# Substitutions in a nanobody against a NIPSNAP domain protein

The target is a NIPSNAP domain-containing protein from a marine metagenome.

Target sequence: MIIYTRTIGVHMNRLDEAMAIAKEQASIQKEHSGLDVYVSFQMGGNPRTIRWMTMGEMDKMMEADAKFSADPRYLASLKKMDGVFVDGTMKDEMRYVINQE

Starting nanobody, numbered sequentially along the chain: QVQLVESGGGSVQAGGSLRLSCAASGYTLSNYNVAWFRQAPGKGDERVAVIYPAFGYTNYADSVKGRFTISQDNAKNTVYLQMNSLKPEDTALYYCASSDGFFFAFTDANWGQGTQVTVSS

The predicted pose of the binder on its target:
């Protein structure tokens, strides 16, 4: 069981656009993986961030990742991110769940 | 300066073997996930092999499964791609990347510059 997160800083004057893009990308990812994708906005910090979080088995996530990354809707959404998110602040993280039975 | 440098490319006859190296400097590669990609002329990028060392997990593209092996030498701060039973369709620019996540099209990976592999009939 793996927890995957992606976090990126948001330009606060573009927050509505950032949230719309984040929800769109989450919907596309869920279509390919069948896993829930939770999108959150940081309640504090500078810059503030949006985070996508999903959890599942490694093989399923790897298979879905290949399809998601090639989806034309996702690729089009990447062009919308320009100027909306803070360059150089994207962080991807994979964590192994240690309290699963 | 952090860097990834590929080496070991070249020309080989079909059925031959090559071993590519992906050497890191300025950081410890074993703390990251590592993937090999290739780009053939007129084709998009293909993820060929990936190693997730913390999970003991490796994965291969169907096109290379059983012929290619990804491995790691922590003492040399290097990841290898052993390529056996090479075919002309394996001709491509091969490059490596490191990341603490998946290898999406839009990712925070650290990328190498690539090494050319040419397989002749």
């Amino acid at each position: 069981m793996i927890i995957y997160t992606r976090t990126i800083g948001v330009h606060m004057n573009r927050l509505d656009e950032a949230m719309a893009i984040a929800k769109e990308q989450a919907s596309i990812q869920k279509e390919h993986s069948g896993l829930d994708v939770y999108v959150s906005f940081q309640m504090g910090g500078n810059p503030r961030t949006i985070r996508w979080m999903t959890m599942g088995e490694m093989d399923k996530m790897m298979e879905a990742d290949a399809k998601f990354s090639a989806d034309p809707r996702y690729l089009a959404s990447l062009k919308k991110m320009d100027g909306v998110f803070v360059d150089g602040t994207m962080k991807d993280e994979m964590r192994y769940v240690i309290n699963q039975e | 300066q952090v860097q990834l440098v590929e080496s070991g490319g070249g020309s080989v006859q079909a059925g031959g073997s090559l071993r590519l190296s992906c050497a890191a400097s300025g950081y410890t590669l074993s703390n990251y996930n590592v993937a090999w990609f290739r780009q053939a002329p007129g084709k998009g990028d293909e993820r060929v092999a990936v190693i997730y060392p913390a999970f003991g997990y490796t994965n291969y593209a169907d096109s290379v499964k059983g012929r290619f092996t990804i491995s790691q030498d922590n003492a040399k701060n290097t990841v290898y791609l052993q390529m056996n039973s090479l075919k002309p369709e394996d001709t491509a620019l091969y490059y490596c990347a490191s990341s603490d996540g998946f290898f999406f099209a839009f990712t925070d990976a650290n990328w190498g510059q690539g090494t050319q592999v040419t397989v002749s009939s």

Every structure and binding change described here is a computed prediction, not a measurement.

## Aromatic residues and their neighbours in CDR2 and CDR3

Trial 1 combines Y52N in the binder's CDR2 with F103Y and F104R in CDR3. The variant is predicted to bind more loosely than the running best, which is the starting nanobody. All three substitutions make aromatic positions more polar, but neither design has a dependable placement on the target, so contacts cannot explain the result.

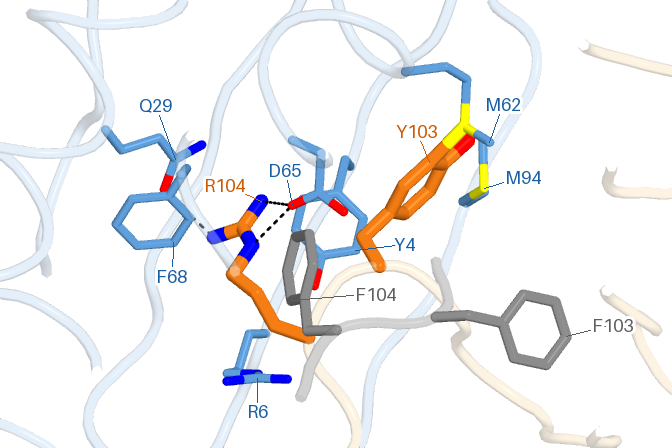
F104R and F103Y near target Tyr4, Arg6, Asp65 and Phe68, with old side chains gray, new ones orange and target residues blue. Each close-up shows one of several predicted models, with close polar atoms joined by dashes; some don't hold up in repeat predictions, and the text doesn't count them.

Under Y57E and F103Y, in trial 2, predicted affinity goes down. CDR2 trades a ring for a negative charge and CDR3 gains a hydroxyl, with the binding geometry still unresolved.

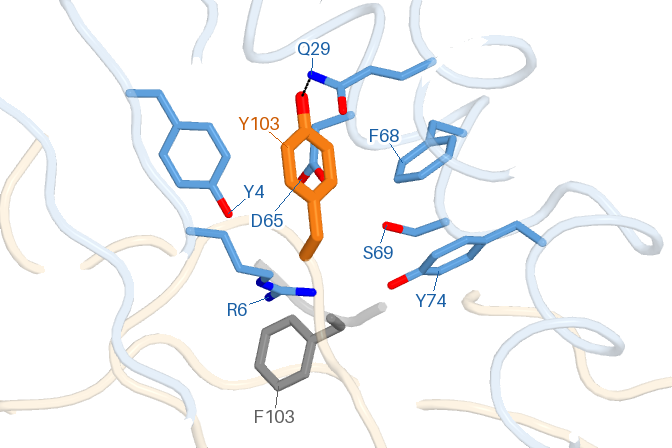
F103Y near target Tyr4, Arg6 and Asp65, with the old binder laid onto the new pose.

In trial 3, the F102V variant is predicted to perform on par with the running best and is not kept. With neither design reliably docked, the tie says little about the value of this CDR3 ring.

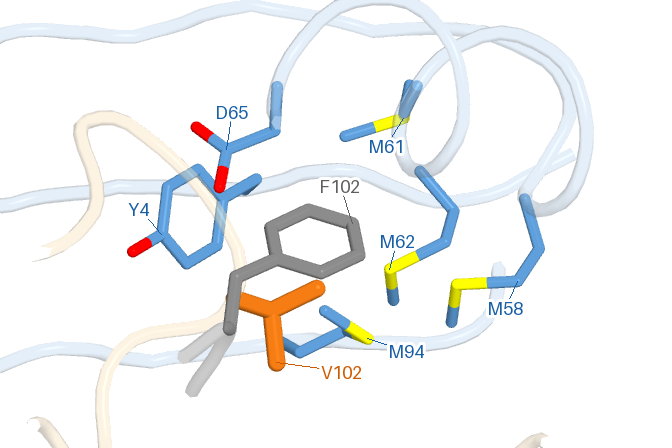
F102V with target Tyr4, Met61, Met62 and Met94.

For F55G with F103Y, in trial 4, modelled binding deteriorates. Glycine removes a CDR2 ring and makes the backbone more flexible, but there are no trustworthy contacts to compare.

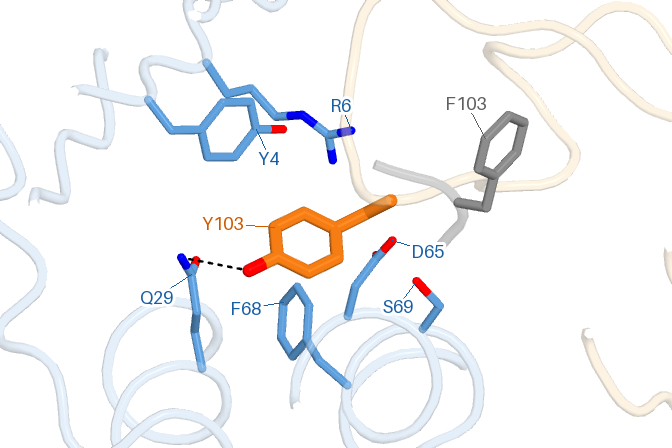
F103Y near target Tyr4, Arg6 and Phe68, with the old binder laid onto the new pose.

Trial 5 makes G101H and A105Q, and the binder is expected to be looser than the running best. Two small CDR3 residues become larger and polar, and the placement stays uncertain.

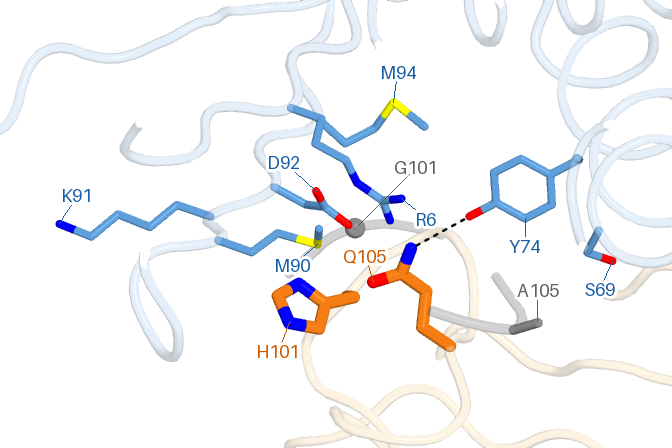
A105Q and G101H with target Arg6, Tyr74, Met90 and Asp92.

Under trial 6's Y52E, F55N and F103W, computed affinity falls. CDR2 loses two rings while CDR3 gains a bulkier one, and no clear binding mode emerges to show which matters.

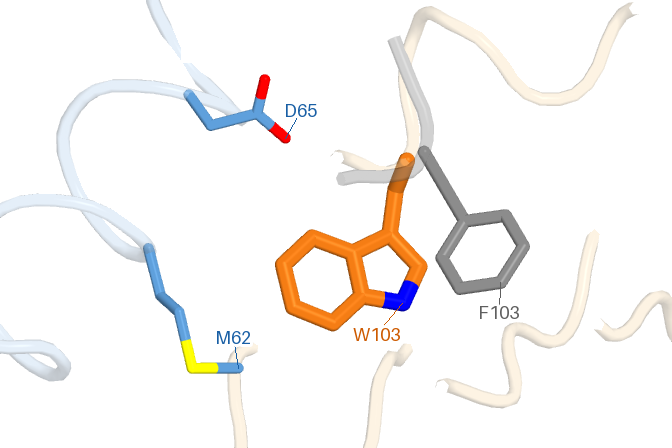
F103W beside target Met62 and Asp65.

The F106M variant of trial 7 is predicted to perform worse than the running best. This lone substitution suggests a preference for the ring over a flexible chain here, though no reliable structure shows why.

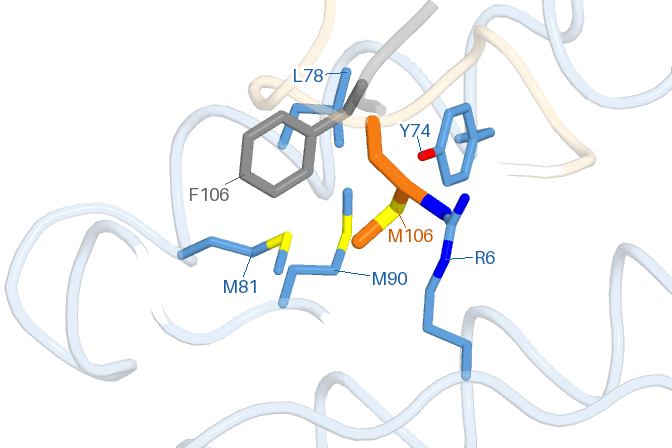
F106M with target Tyr74, Leu78, Met81 and Met90.

With G101P and D108E, in trial 8, predicted binding weakens. Proline stiffens CDR3 and glutamate lengthens an acidic side chain, but the complex is again too uncertain to interpret.

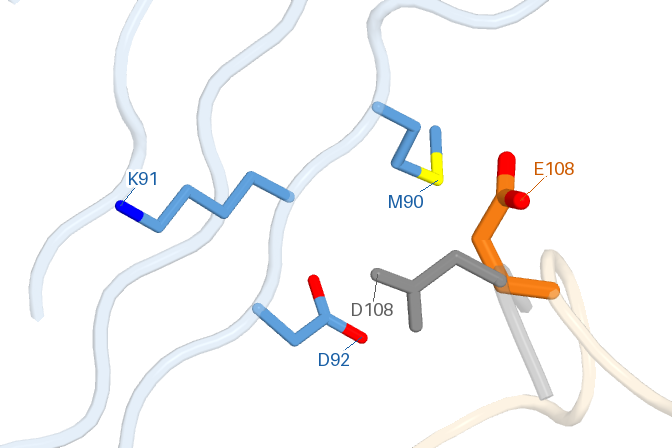
D108E near target Met90, Lys91 and Asp92.

## CDR3 and the facing CDR2 positions

Trial 9 introduces Y57R, G101E and T107Y, and the binder is predicted to be tighter than the running best. It now has a well-defined place on the target. In CDR2, Arg57 forms a salt bridge with target Asp59 and rests against Met62. In CDR3, Glu101 pairs with target Arg6 and touches Met90 and Asp92. Binder Tyr107 lies against target Ile8, Met81 and Met90 and hydrogen-bonds to Asp87, using both its ring and its polar tip.

Matching charges and covering a hydrophobic patch plausibly help together, although no single substitution can take the credit. All three carry forward.

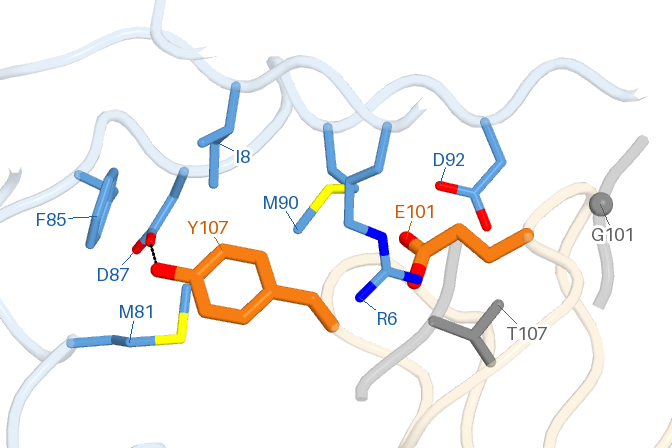
T107Y and G101E with target Arg6, Ile8, Met81, Asp87 and Met90.

Under F104N and A105M, in trial 10, predicted affinity goes up. Binder Phe104 touches target Tyr4, Arg6, Gln29, Phe68 and Tyr74. The smaller Asn104 gives up Tyr4 and Gln29 but keeps the others, along with a backbone hydrogen bond to Asp65. Binder Met105 retains alanine's contact and backbone bond with target Tyr74, and also reaches Leu75 and Leu78.

A long nonpolar chain suits those helical leucines, which may explain the gain, though the two substitutions are not separated. Both are kept, even though binder Asp108 now sits near the like-charged target Asp87.

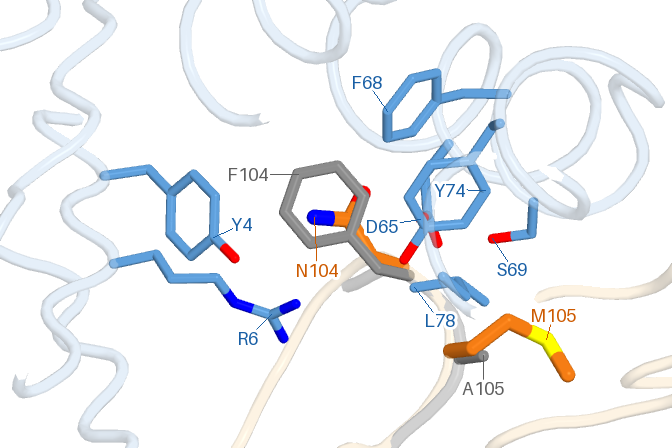
F104N and A105M with target Arg6, Asp65, Phe68, Tyr74 and Leu78.

Trial 11's variant, with D100I, F102I and D108P, is predicted to perform far worse than the running best, and its placement becomes unreliable. In the running best, binder Asp100 only grazes target Asp92, while Phe102 lies against Asp92 and Met94 and bonds to Asp92 through its backbone. Binder Asp108 hydrogen-bonds to the backbone of the target loop at Gly88, Thr89 and Met90. Proline cannot supply those side-chain bonds and isoleucine lacks a flat ring, so several losses may add up.

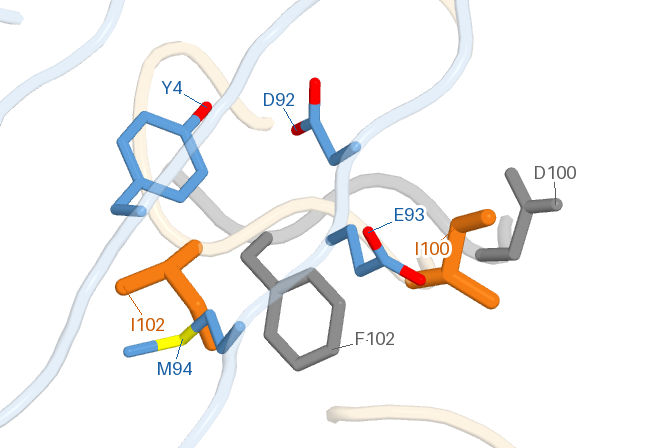
F102I and D100I with target Tyr4, Asp92, Glu93 and Met94.

For R57Y and E101D, in trial 12, modelled binding deteriorates sharply and the docking is no longer dependable. Both binder positions had formed salt bridges. Restoring Tyr57 removes the charge facing target Asp59, and Asp101 keeps its charge but has less reach toward Arg6. Either could be responsible.

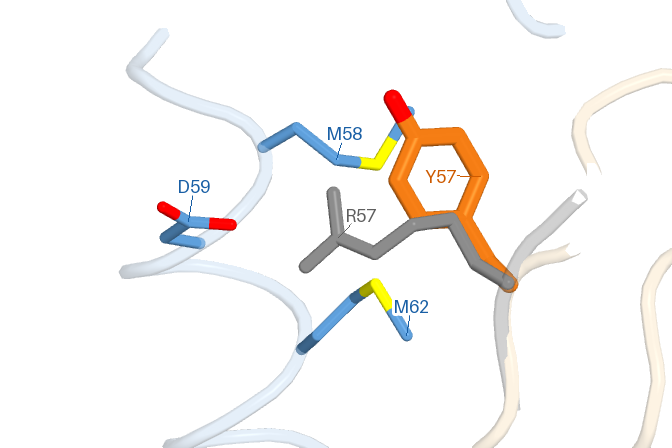
R57Y near target Met58, Asp59 and Met62, with the variant laid onto the earlier design's pose.

Trial 13 makes Y52W and D108S, and the binder is expected to be looser than the running best. Binder Trp52 touches target Met62 just as tyrosine does. Ser108 removes the like-charge pairing with target Asp87, but it loses the hydrogen bonds to the loop backbone and only brushes Gly88 and Met90. Binder Tyr107 also loses its bond to target Asp87, and Asn104 its contact with Arg6. The aspartate's hydrogen bonds may be worth more than the repulsion costs, although the tryptophan could contribute too.

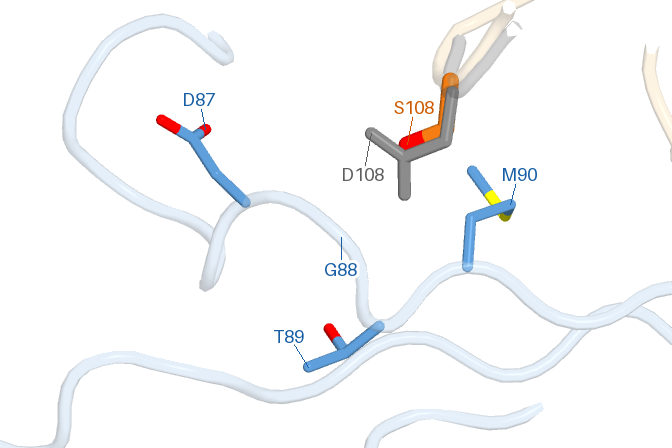
D108S beside target Asp87, Gly88, Thr89 and Met90.

Under D100Y and F102I, in trial 14, computed affinity drops steeply and no convincing placement remains. As in trial 11, binder Asp100 and Phe102 are replaced, but this time Asp108 is intact, so changing this pair is enough to do the damage. Phe102 is the likelier cause, given its contacts with the target strand at Asp92 and Met94. Asp100 could still matter by shaping the binder's loop.

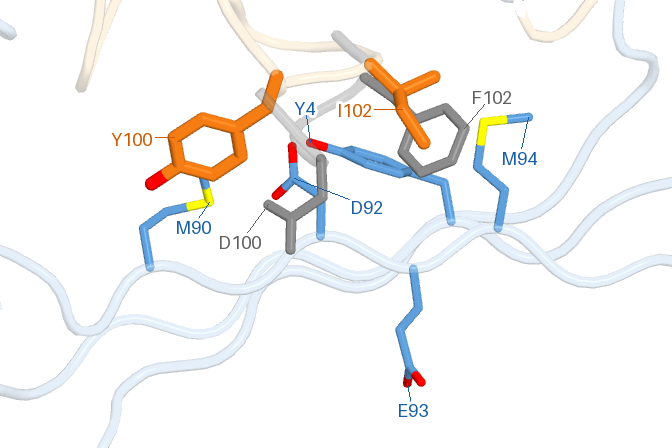
F102I and D100Y with target Tyr4, Met90, Asp92 and Met94.

## Positions 103 to 107 and the CDR2 flank

In trial 15, the N104G variant is predicted to perform better than the running best, and it carries forward. Removing the side chain gives up contacts with target Arg6, Phe68 and Tyr74. The binder's backbone keeps its hydrogen bond to target Asp65 and adds one to Ser69. Binder Glu101 loses its salt bridge with Arg6, so that pair is evidently dispensable in this design.

This single substitution suggests that backbone fit matters more than bulk at position 104. Glycine may let the loop settle against the target helix, which also fits the earlier move from phenylalanine to asparagine.

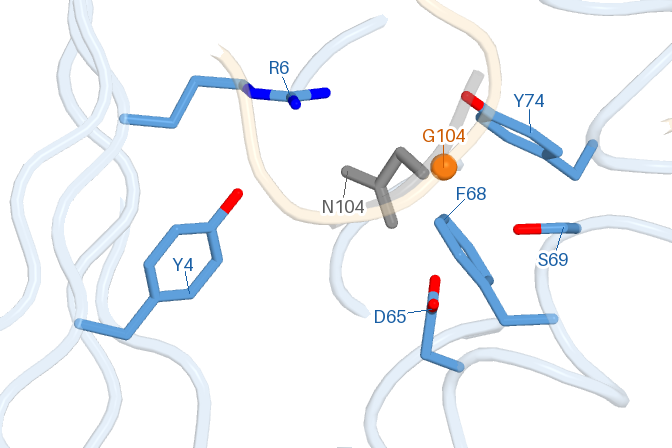
N104G with target Arg6, Asp65, Phe68, Ser69 and Tyr74.

With trial 16's F55L, F103K and Y107K, predicted binding weakens. Binder Leu55 still touches target Met58 but no longer reaches Met94. Binder Phe103 sits among target Tyr4, Met61, Met62, Asp65 and Met94. Lysine there adds a hydrogen bond to Gln29 and a backbone bond to Asp92, but leaves all three methionines.

Binder Lys107 keeps only target Met90, losing Ile8, Met81 and the bond to Asp87, while Phe102 slips away from target Tyr4. The new polar bonds apparently cannot make up for so much lost hydrophobic contact.

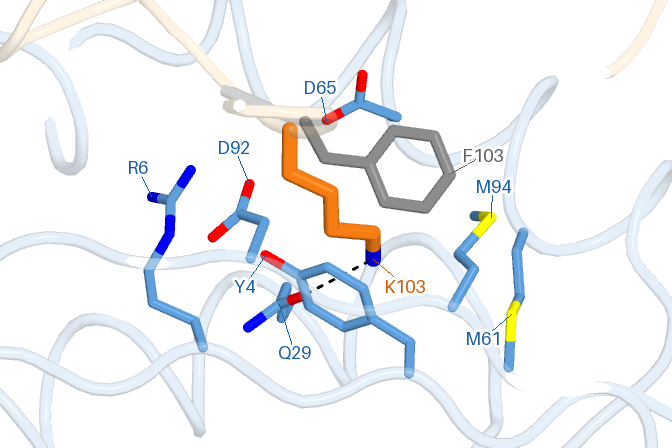
F103K with target Tyr4, Gln29, Met61, Asp65 and Met94.

Trial 17 pairs N59F with F103Y, and the binder is predicted to be far looser than the running best, with no settled position on the target. In CDR2, Asn59 had hydrogen-bonded to the backbone of target Met62, which a phenylalanine side chain cannot do. Binder Tyr103 would bring a hydroxyl into a methionine-rich pocket. Every variant carrying F103Y has fared worse, but always alongside other substitutions, so its share is unknown.

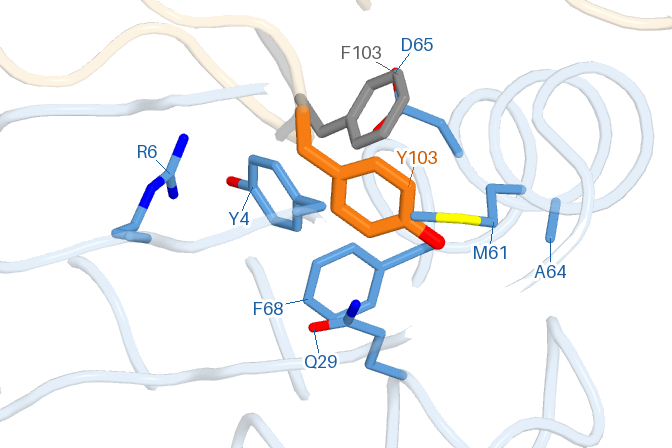
F103Y with target Tyr4, Arg6, Gln29, Met61 and Asp65.

Under F103N alone, in trial 18, modelled affinity plunges and the placement becomes uncertain. This isolates the binder residue that lies among target Tyr4, Met61, Met62 and Met94 and bonds to Arg6 through its backbone. A short polar amide probably cannot fill that pocket, which marks Phe103 as a likely anchor.

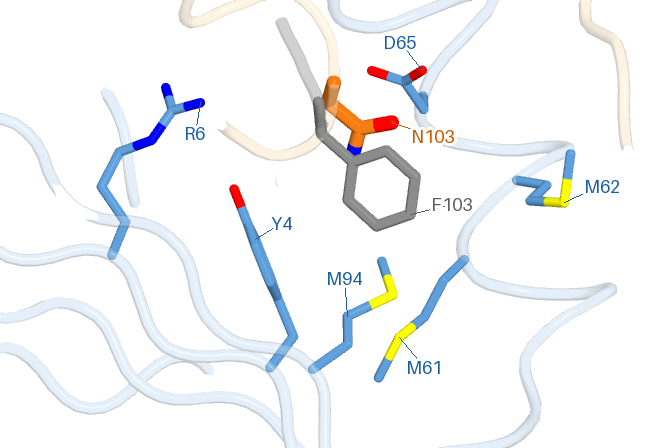
F103N with target Tyr4, Met61, Met62 and Met94, the variant laid onto the earlier design's pose.

Trial 19's variant, with Y52F, M105S and Y107L, is predicted to perform far worse than the running best. Binder Phe52 stays against target Met62 but lacks the hydroxyl that had bonded to Asp65. Binder Ser105 keeps the backbone bond to target Tyr74 while losing the side-chain contacts with Tyr74, Leu75 and Leu78. Binder Leu107 holds target Met81 and Met90 but loses Ile8 and the bond to Asp87. The salt bridge from binder Glu101 to target Arg6 returns, yet seems unable to offset these combined losses.

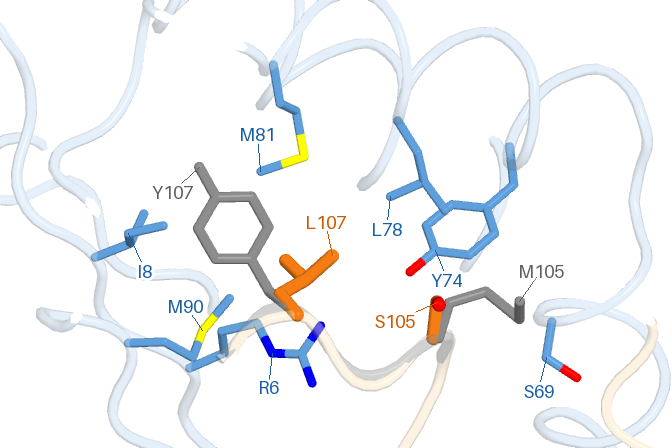
Y107L and M105S with target Ile8, Tyr74, Leu78, Met81 and Met90.

## The whole interface

The best design overall comes from trial 15. It differs from the start by Y57R, G101E, F104G, A105M and T107Y, and it is predicted to bind far better, with a confidently modelled interface.

Final sequence: QVQLVESGGGSVQAGGSLRLSCAASGYTLSNYNVAWFRQAPGKGDERVAVIYPAFGRTNYADSVKGRFTISQDNAKNTVYLQMNSLKPEDTALYYCASSDEFFGMFYDANWGQGTQVTVSS

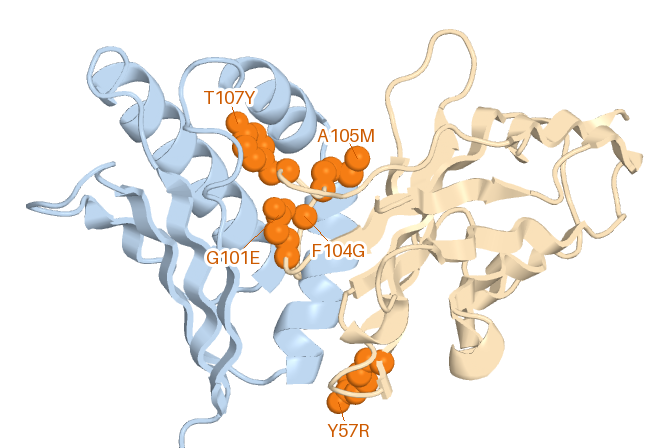
The final complex, with the target pale blue, the binder pale orange and side chains that differ from the start as orange spheres.

The predictions favor a CDR3 that covers the target's hydrophobic patches. Phe103 has the most direct support, in the pocket formed by target Tyr4, Met61, Met62 and Met94, with binder Phe102 alongside on the strand. Position 104 does best as glycine, with its backbone bonded to target Asp65 and Ser69. Position 105 appears to want a long nonpolar chain for target Leu75 and Leu78, and position 107 a tyrosine that covers Ile8, Met81 and Met90 while bonding to Asp87. Binder Asp108 holds the adjoining target loop, and Glu101 rests against target Met90 and Asp92 without needing its salt bridge.

In CDR2, the favored design sets Arg57 against target Asp59, Phe55 against Met58 and Met94, and the hydrogen-bonding Tyr52 and Asn59 around Met62. The unchanged framework adds salt bridges from binder Arg47 to target Asp65 and from binder Asp62 to target Lys67.

The predictions argue against polar replacements for binder Phe103 and against changing Asp100 and Phe102 together. With less certainty, since these substitutions come in groups, they also discourage shrinking Met105, replacing Tyr107, or removing the polar groups at binder positions 52, 57, 59 and 108.